# Fitting a helical minibinder to a TadE/TadG family protein

Nonpolar side chains offer few directional bonds to hold a partner in place, so a binder facing them must find a shape that fits. This site on a TadE/TadG family type IV pilus assembly protein from Sphingosinicellaceae poses that problem: it is largely helical and rich in phenylalanine and methionine. All structures and binding outcomes here are computed predictions, and none comes from an assay.

Target sequence: MAKLARSRRGAVAAEFGLVMPLFISMFMGMVEYSFVYFTYGNMQAATRDVTRQLAVNTLMPGQAEAELKRRMPPWASDSVTVSVNQSAPSNPATNVITMTTDLPIAKATPIGFFTKAQTTDISSSVEMKQELPFVEVGA

The starting binder has 70 residues, forming two helices joined by a loop: DIRRRIRRRIIRRIRRIFKRILRILTKLIFRFIDKILPDDQKNQLKRIIRQQERRMERIIDIIFDRLLDQ

The predicted pose of the binder on its target:
């Protein structure tokens, strides 16, 4: 009786033991895409905040990339690409500032388990009318 | 039936082990997050991951409840 009960218990445990790695992999996939979602939200917020700083002249266009990278999670900051476009850079009254950020999805997570094979980029774009002219301090 | 009682006890024990492993993995992931993110960002990410852990536990409960009804 104990031998038969132990044998059945062992067979059930072995069957679930084969499924356990698959289950853990599914959970780790959910975790990986949680990191991607988090990184995307941070990227959208950072793009909006930096564009606003450009529009109100608290940040110069040449500083935009460095400031955006500072606001990104550390696993993504080196891989994010930044583009700042100005519709009329010499006319602050009509100038519209457009900031676009792009990041490979594999770099949106510190864990590249499922996203390594993906070539998709995550991107954010923000457009704001310039409110104050850029101010430079003269020598 | 004794055979049915033994099967149900084994299935319940395995369910508890699966949930415990999920919770341990979540704690390890949180330790990793604590090391690499500043304090102001990490709580949002932890909440997202905790939601996924809770969702996975609900899936475990659904599957194992069906197994227990057999």
């Amino acid at each position: 009786m104990a031998k038969l009960a132990r044998s059945r218990r062992g067979a059930v445990a072995a069957e679930f033991g084969l499924v356990m790695p698959l289950f853990i992999s599914m959970f780790m996939g959910m975790v990986e895409y949680s990191f991607v979602y988090f990184t995307y939200g941070n990227m959208q917020a950072a793009t909006r905040d930096v564009t606003r700083q450009l529009a109100v002249n608290t940040l110069m266009p040449g500083q935009a990339e460095a400031e955006l990278k500072r606001r990104m999670p550390p696993w993504a900051s080196d891989s994010v690409t930044v583009s700042v476009n100005q519709s009329a850079p010499s006319n602050p009254a009509t100038n519209v500032i457009t900031m676009t950020t792009d990041l490979p999805i594999a770099k949106a997570t510190p864990i590249g388990f499922f996203t390594k094979a993906q070539t998709t980029d995550i991107s954010s774009s923000v457009e704001m009318k310039q409110e104050l002219p850029f101010v430079e301090v003269g020598a | 039936d004794i055979r049915r009682r033994i099967r149900r006890r084994i299935i319940r024990r395995i369910r508890r082990i699966f949930k415990r492993i999920l919770r341990i993995l979540t704690k390890l992931i949180f330790r990793f997050i604590d090391k690499i993110l500043p304090d102001d960002q990490k709580n949002q990410l932890k909440r997202i991951i905790r939601q996924q852990e809770r969702r996975m536990e609900r899936i475990i409960d659904i599957i194992f409840d069906r197994l227990l009804d057999q």

Each design edits the best binder so far, called the parent. Edits always refer to binder residues.

## Design 1: I10T/I14M/L45I/I48L

With I10T/I14M/L45I/I48L, predicted binding stays put. On the binder's first helix, T10 touches target V12 instead of R9, and M14 keeps the contact with target F16. On the second, I45 adds target S34 to F35 and F38, while L48 keeps target Y37 but loses S34. Binder F32 also loses target F35. These mostly conservative swaps seem to trade similar contacts, and the parent is retained.

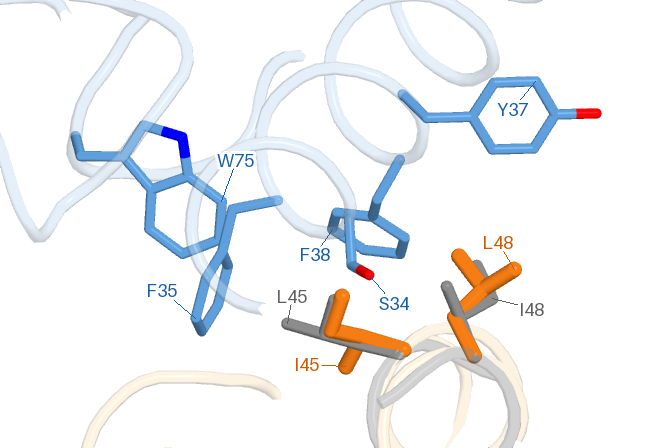
L45I and I48L beside target S34, F35, Y37, F38 and W75, with old side chains in gray, new ones in orange and target residues in blue. These views use one predicted model apiece and draw its polar contacts as dashes; some don't hold up in repeat predictions, and the text doesn't count them.

## Design 2: I14F

Against the target, the I14F variant is predicted to perform on par with the parent. The larger ring still meets target F16 and also reaches A13. Elsewhere, binder I36 gains target P74 and binder Q44 loses target F38. The extra bulk brings no evident benefit and is not kept.

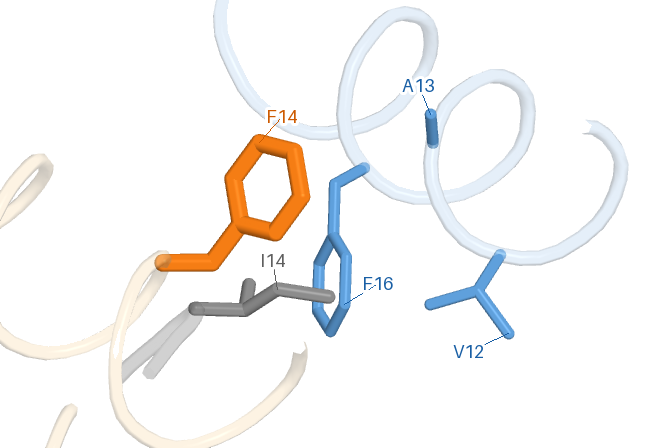
I14F with target V12, A13 and F16.

## Design 3: I10L/I14V/F32M/Q41I

It seems that I10L/I14V/F32M/Q41I, placed in the parent, is strongly unfavorable to predicted binding. L10 shifts to target V12, and V14 remains against F16. Late in the first helix, M32 keeps target F35 but exchanges P110 for I111. Early in the second, I41 touches target F38 but cannot make the glutamine's hydrogen bond to target N42. Losing the ring or the hydrogen bond could explain the drop, though this design cannot separate them. The parent stands.

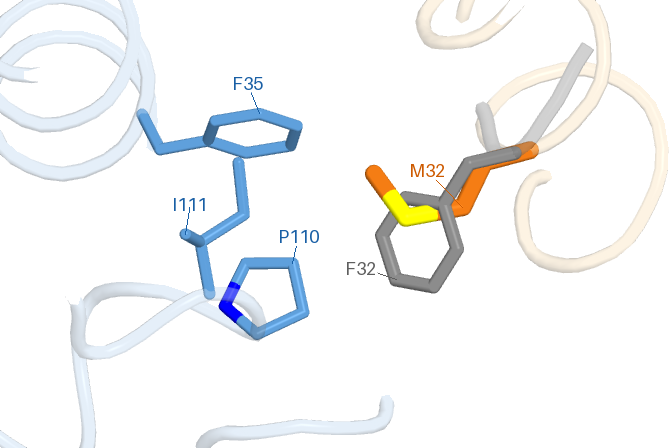
F32M with target F35, P110 and I111.

## Design 4: R3E

The modeled complex suggests that R3E leaves binding essentially unchanged. Binder R3, near the start of the first helix, lies close to target R8, another positive charge. Glutamate removes that pairing but only grazes R8. The repulsion probably costs little at this edge of the site, and the edit is dropped.

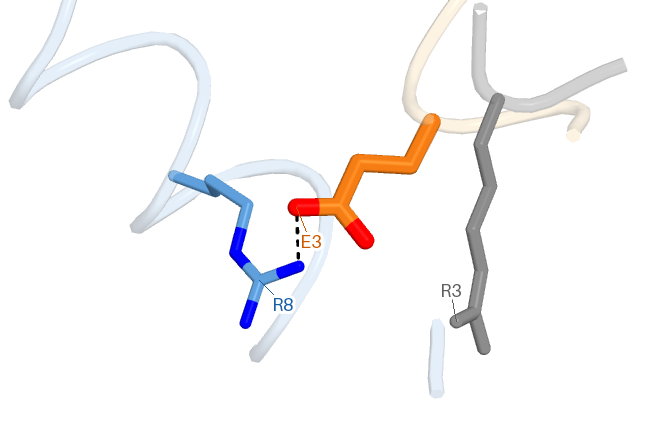
R3E with target R8.

## Design 5: F18G/I33F/L37M/M56F

Predicted binding falls steeply with F18G/I33F/L37M/M56F. The variant has no reliable modeled pose, so only the parent's contacts can be read. There, binder F18 meets target M20 and F23, I33 meets F35, loop residue L37 meets F38, P74 and W75, and M56 meets F23, M26 and F27. Glycine removes a large side chain and tends to destabilize helices, while the new rings may crowd the interface. No single cause can be assigned, and the parent is retained.

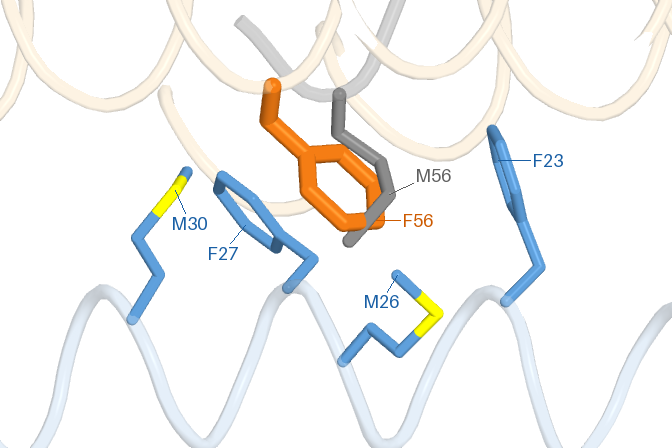
M56F with target F23, M26, F27 and M30.

## Design 6: I10A/I14E/I21L/E53D

The I10A/I14E/I21L/E53D variant is expected to bind about as well as the parent. A10 touches target V12, and E14 still rests against F16 despite its charge. L21, midway along the first helix, extends from target M20 to F23 and I24, while the shorter D53 nearly loses target F27. Binder F18 gains target V19, and binder I29 gains target F27. Positions 10 and 14 appear permissive, although gains elsewhere could mask a cost. Nothing is carried forward.

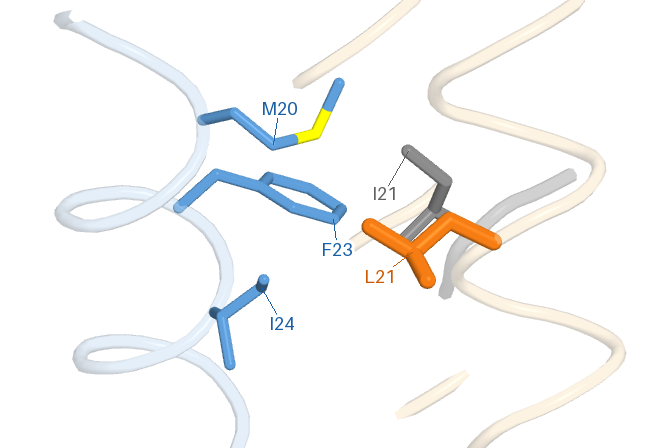
I21L with target M20, F23 and I24.

## Design 7: L37V/Q44N/I49L/E53R

In the model, L37V/Q44N/I49L/E53R appears highly unfavorable to binding. The shorter V37 keeps target F38 but no longer reaches P74 or W75. On the second helix, N44 loses target F38, R53 loses target F27, and L49 preserves the contact with target V31. Reduced coverage around the binder's loop is a plausible cause, but no edit is isolated. The parent stands.

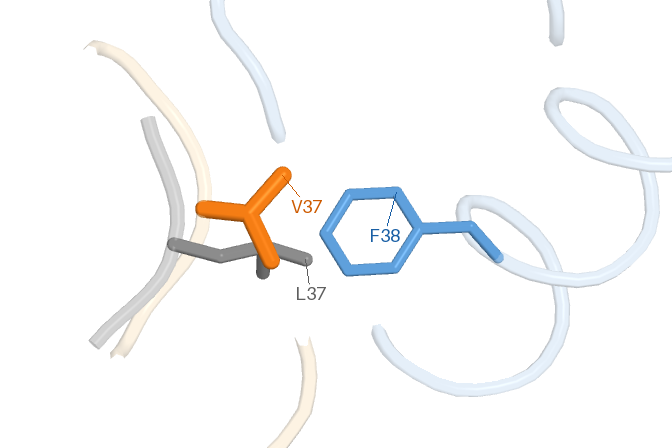
L37V with target F38, the old binder laid onto the new pose.

## Design 8: F18L

The modeled complex suggests that F18L tightens binding relative to the parent. Leucine touches the same target residues, M20 and F23, but other contacts shift. Binder I14 gains target M20, binder I21 moves from M20 to I24, and binder F64 moves from F16 to F23. The smaller nonpolar side chain may let the helices settle more comfortably in this sequence context. F18L becomes the parent.

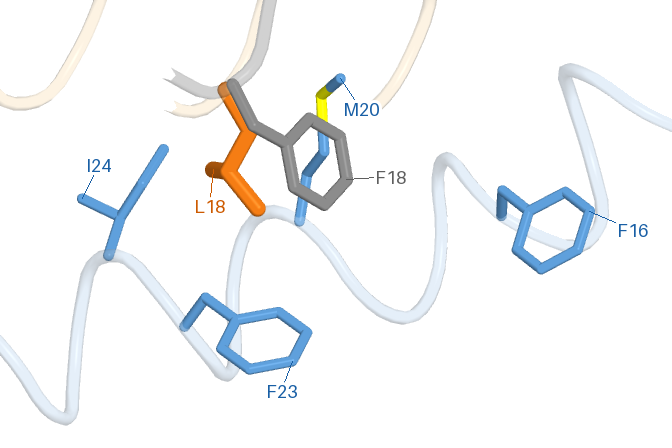
F18L with target F16, M20, F23 and I24.

## Design 9: F32N

With F32N, predicted binding drops sharply. In the parent, the ring of binder F32 spans target F35 on a helix and P110 on a loop. The small, polar asparagine holds no lasting contact with the target. Because this edit stands alone, it shows that position 32 matters, probably by covering nonpolar surface between those two target segments. F32 is kept.

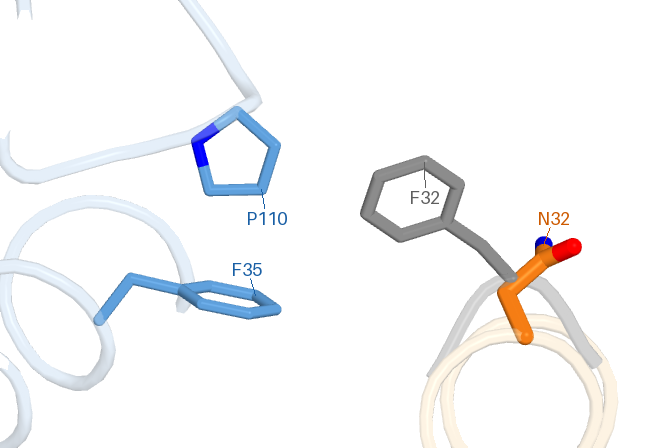
F32N with target F35 and P110.

## Design 10: I29L/I33Y/I48T/Q52L

The I29L/I33Y/I48T/Q52L variant is predicted to perform far worse than the parent, and its position on the target is uncertain. In the parent, binder I29 meets target V31 and F35, I33 meets F35, I48 meets S34 and Y37, and Q52 meets M30. Reshaping two neighbors of target F35 while shrinking residue 48 may spoil the fit, but there are no dependable new contacts to confirm this. The edits are discarded.

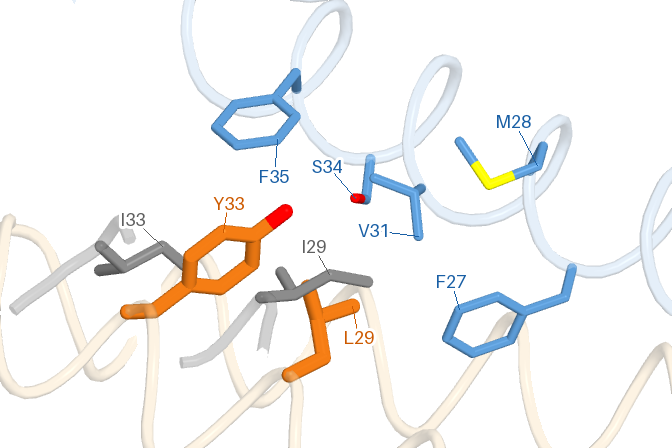
I29L and I33Y with target F27, M28, V31, S34 and F35.

## Design 11: R3M/L18I/L25R/I49V

It seems that R3M/L18I/L25R/I49V is very damaging to predicted binding, and again no trustworthy pose emerges. M3 removes the charge near target R8, I18 changes the branching beside target M20 and F23, and V49 shortens a side chain that met target V31 and F35. R25 puts a charge where leucine lay against target F27. Burying that charge would be costly, making it a suspect, though an unproven one. The parent stands.

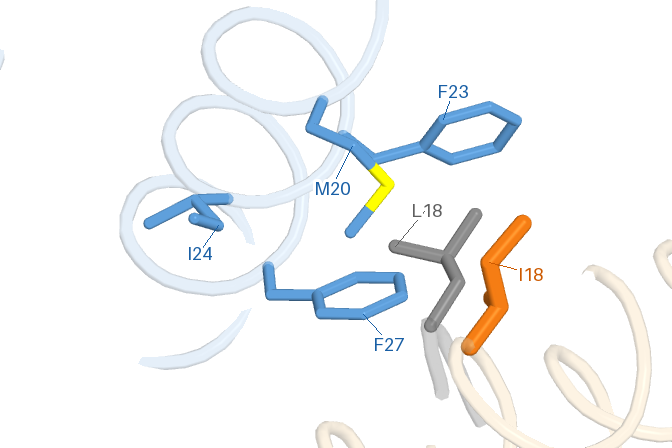
L18I with target M20, F23, I24 and F27.

## Design 12: L18F/I29V/F32I/I48F

Modeling suggests that L18F/I29V/F32I/I48F greatly loosens binding. F18 and F48 keep their predecessors' target partners, but V29 loses target F35 and I32 makes no persistent contact. Among other shifts, binder I36 picks up target P110 and binder I49 loses target V31. The result fits the earlier edits at position 32, suggesting that nonpolar character without the ring's reach is insufficient, although the other edits may contribute. The parent is retained.

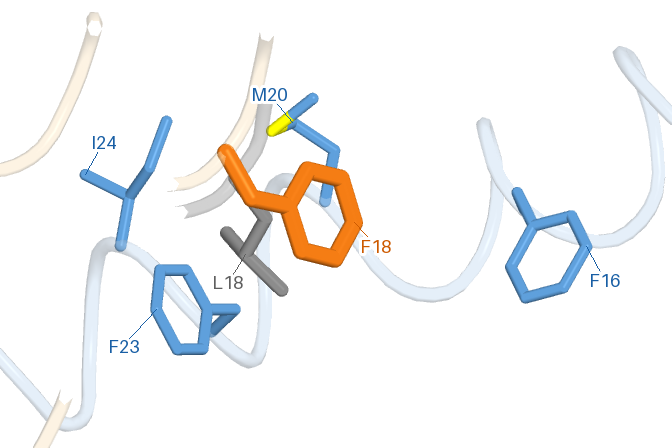
L18F with target F16, M20, F23 and I24.

## Design 13: L18F/I21V/I36Q/Q52P

Predicted binding goes up with L18F/I21V/I36Q/Q52P. The restored F18 reaches target F16 and V19 as well as M20 and F23, and V21 adds target M20 to I24. Q36 only brushes target P74 and W75, where isoleucine lay against W75. P52 keeps target M30, although proline usually strains a helix.

Binder L25 gains target I24 and binder I29 gains F27 and M28, while binder I10, I11 and I14 shed contacts. The smaller V21 may make room for the ring at 18, but credit belongs to the whole set, which becomes the parent.

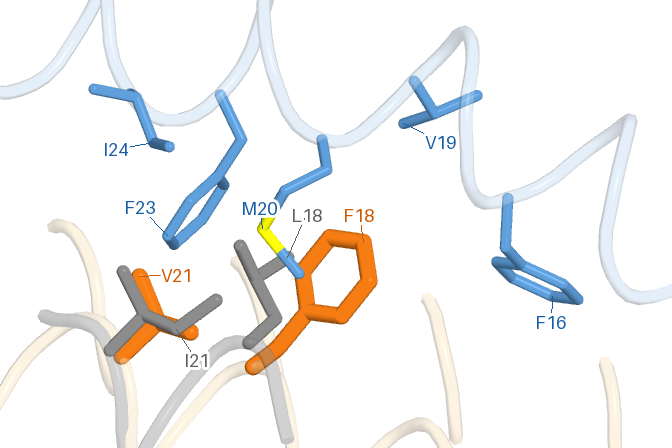
L18F and I21V with target F16, V19, M20, F23 and I24.

## Design 14: F18L/L22H/I48R/M56F

The F18L/L22H/I48R/M56F variant is expected to bind much more weakly than the parent. L18 gives up target F16 and V19, and R48 loses target F38. H22 still meets target F27, now with a more polar side chain, and F56 keeps the methionine's partners. Other contacts shift in both directions. Polar groups against aromatic target residues may be costly. F18L helped earlier, but here it has different neighbors and accompanying edits, so its effect is unknown. The parent stands.

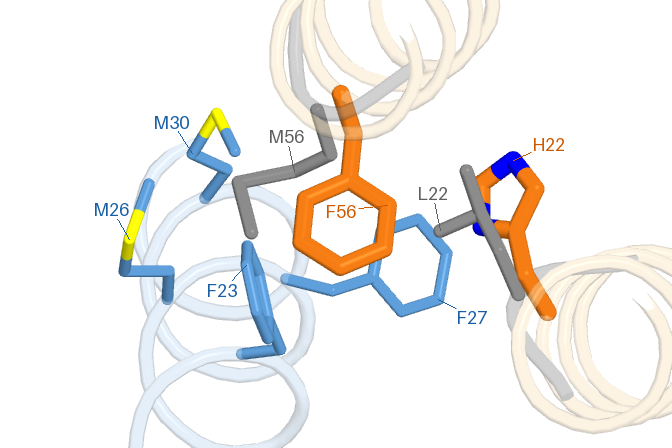
M56F and L22H with target F23, M26, F27 and M30.

## Design 15: R3E

In this parent, R3E seems inconsequential for predicted binding. Binder R3 has no regular target partner, whereas E3 forms a salt bridge with target R8. An exposed ion pair competes with water, which may explain why it adds so little. The edit is not kept.

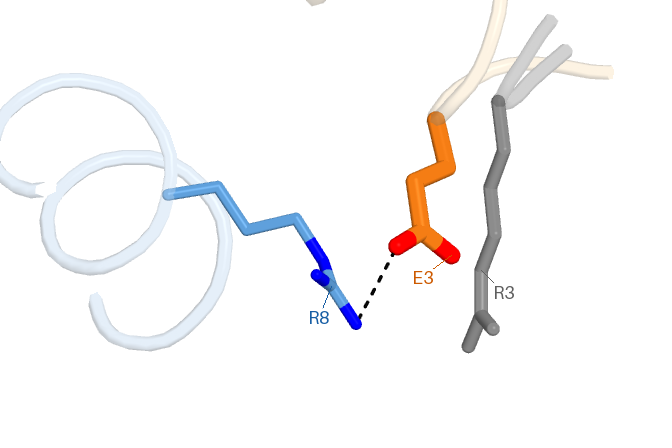
R3E with target R8.

## Design 16: R3E/K27R/I48L/R58K

The modeled complex suggests that R3E/K27R/I48L/R58K makes little difference to binding. E3 again pairs with target R8. Binder positions 27 and 58 stay positive and make no sustained target contact before or after. L48 keeps target Y37 and F38 but loses S34, a change that appears tolerable. The parent is retained.

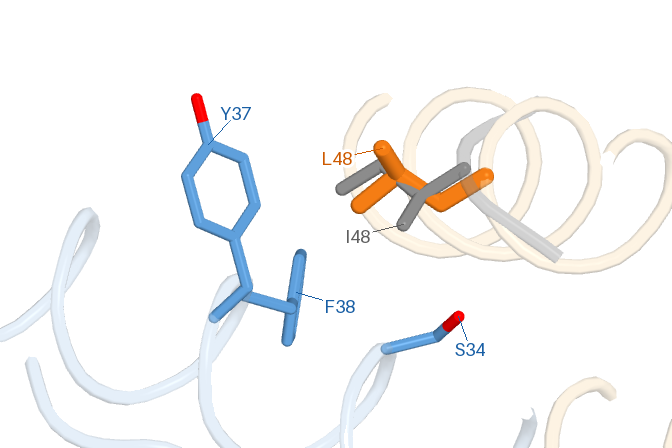
I48L with target S34, Y37 and F38.

## The resulting binder

Design 13 is the best overall, with a confidently modeled interface and better predicted binding than the start. Because position 18 returns to phenylalanine, its net edits are I21V/I36Q/Q52P.

Final sequence: DIRRRIRRRIIRRIRRIFKRVLRILTKLIFRFIDKQLPDDQKNQLKRIIRQPERRMERIIDIIFDRLLDQ

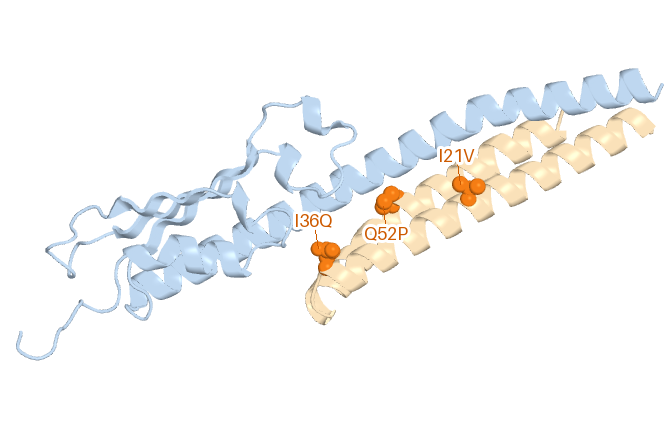
The whole final complex, with the target in pale blue, the binder in pale orange and side chains that differ from the start as orange spheres.

## What this target wants from a binder

The predictions favor continuous nonpolar coverage of the target from F16 to F38. The clearest preference is phenylalanine at binder position 32, which in the final model meets target F35, W75 and P110. Position 18 suits leucine or phenylalanine against target M20 and F23, depending on context; the best design pairs phenylalanine with V21.

Binder L22, L25, I29, I33, L45, I48 and I49 cover the middle of the site, L37 reaches target F38 and W75, and M56 lies across target F23, M26, F27 and M30. The predictions favor keeping these nonpolar and close to their present size, although that evidence comes from combined edits. Binder positions 10 and 14 tolerate varied side chains, and a salt bridge from position 3 brings no clear predicted gain.

The changes to avoid are removing the ring at 32 and, less certainly, placing glycine at 18, shortening L37, or putting polar or charged groups at 22, 25 and 48.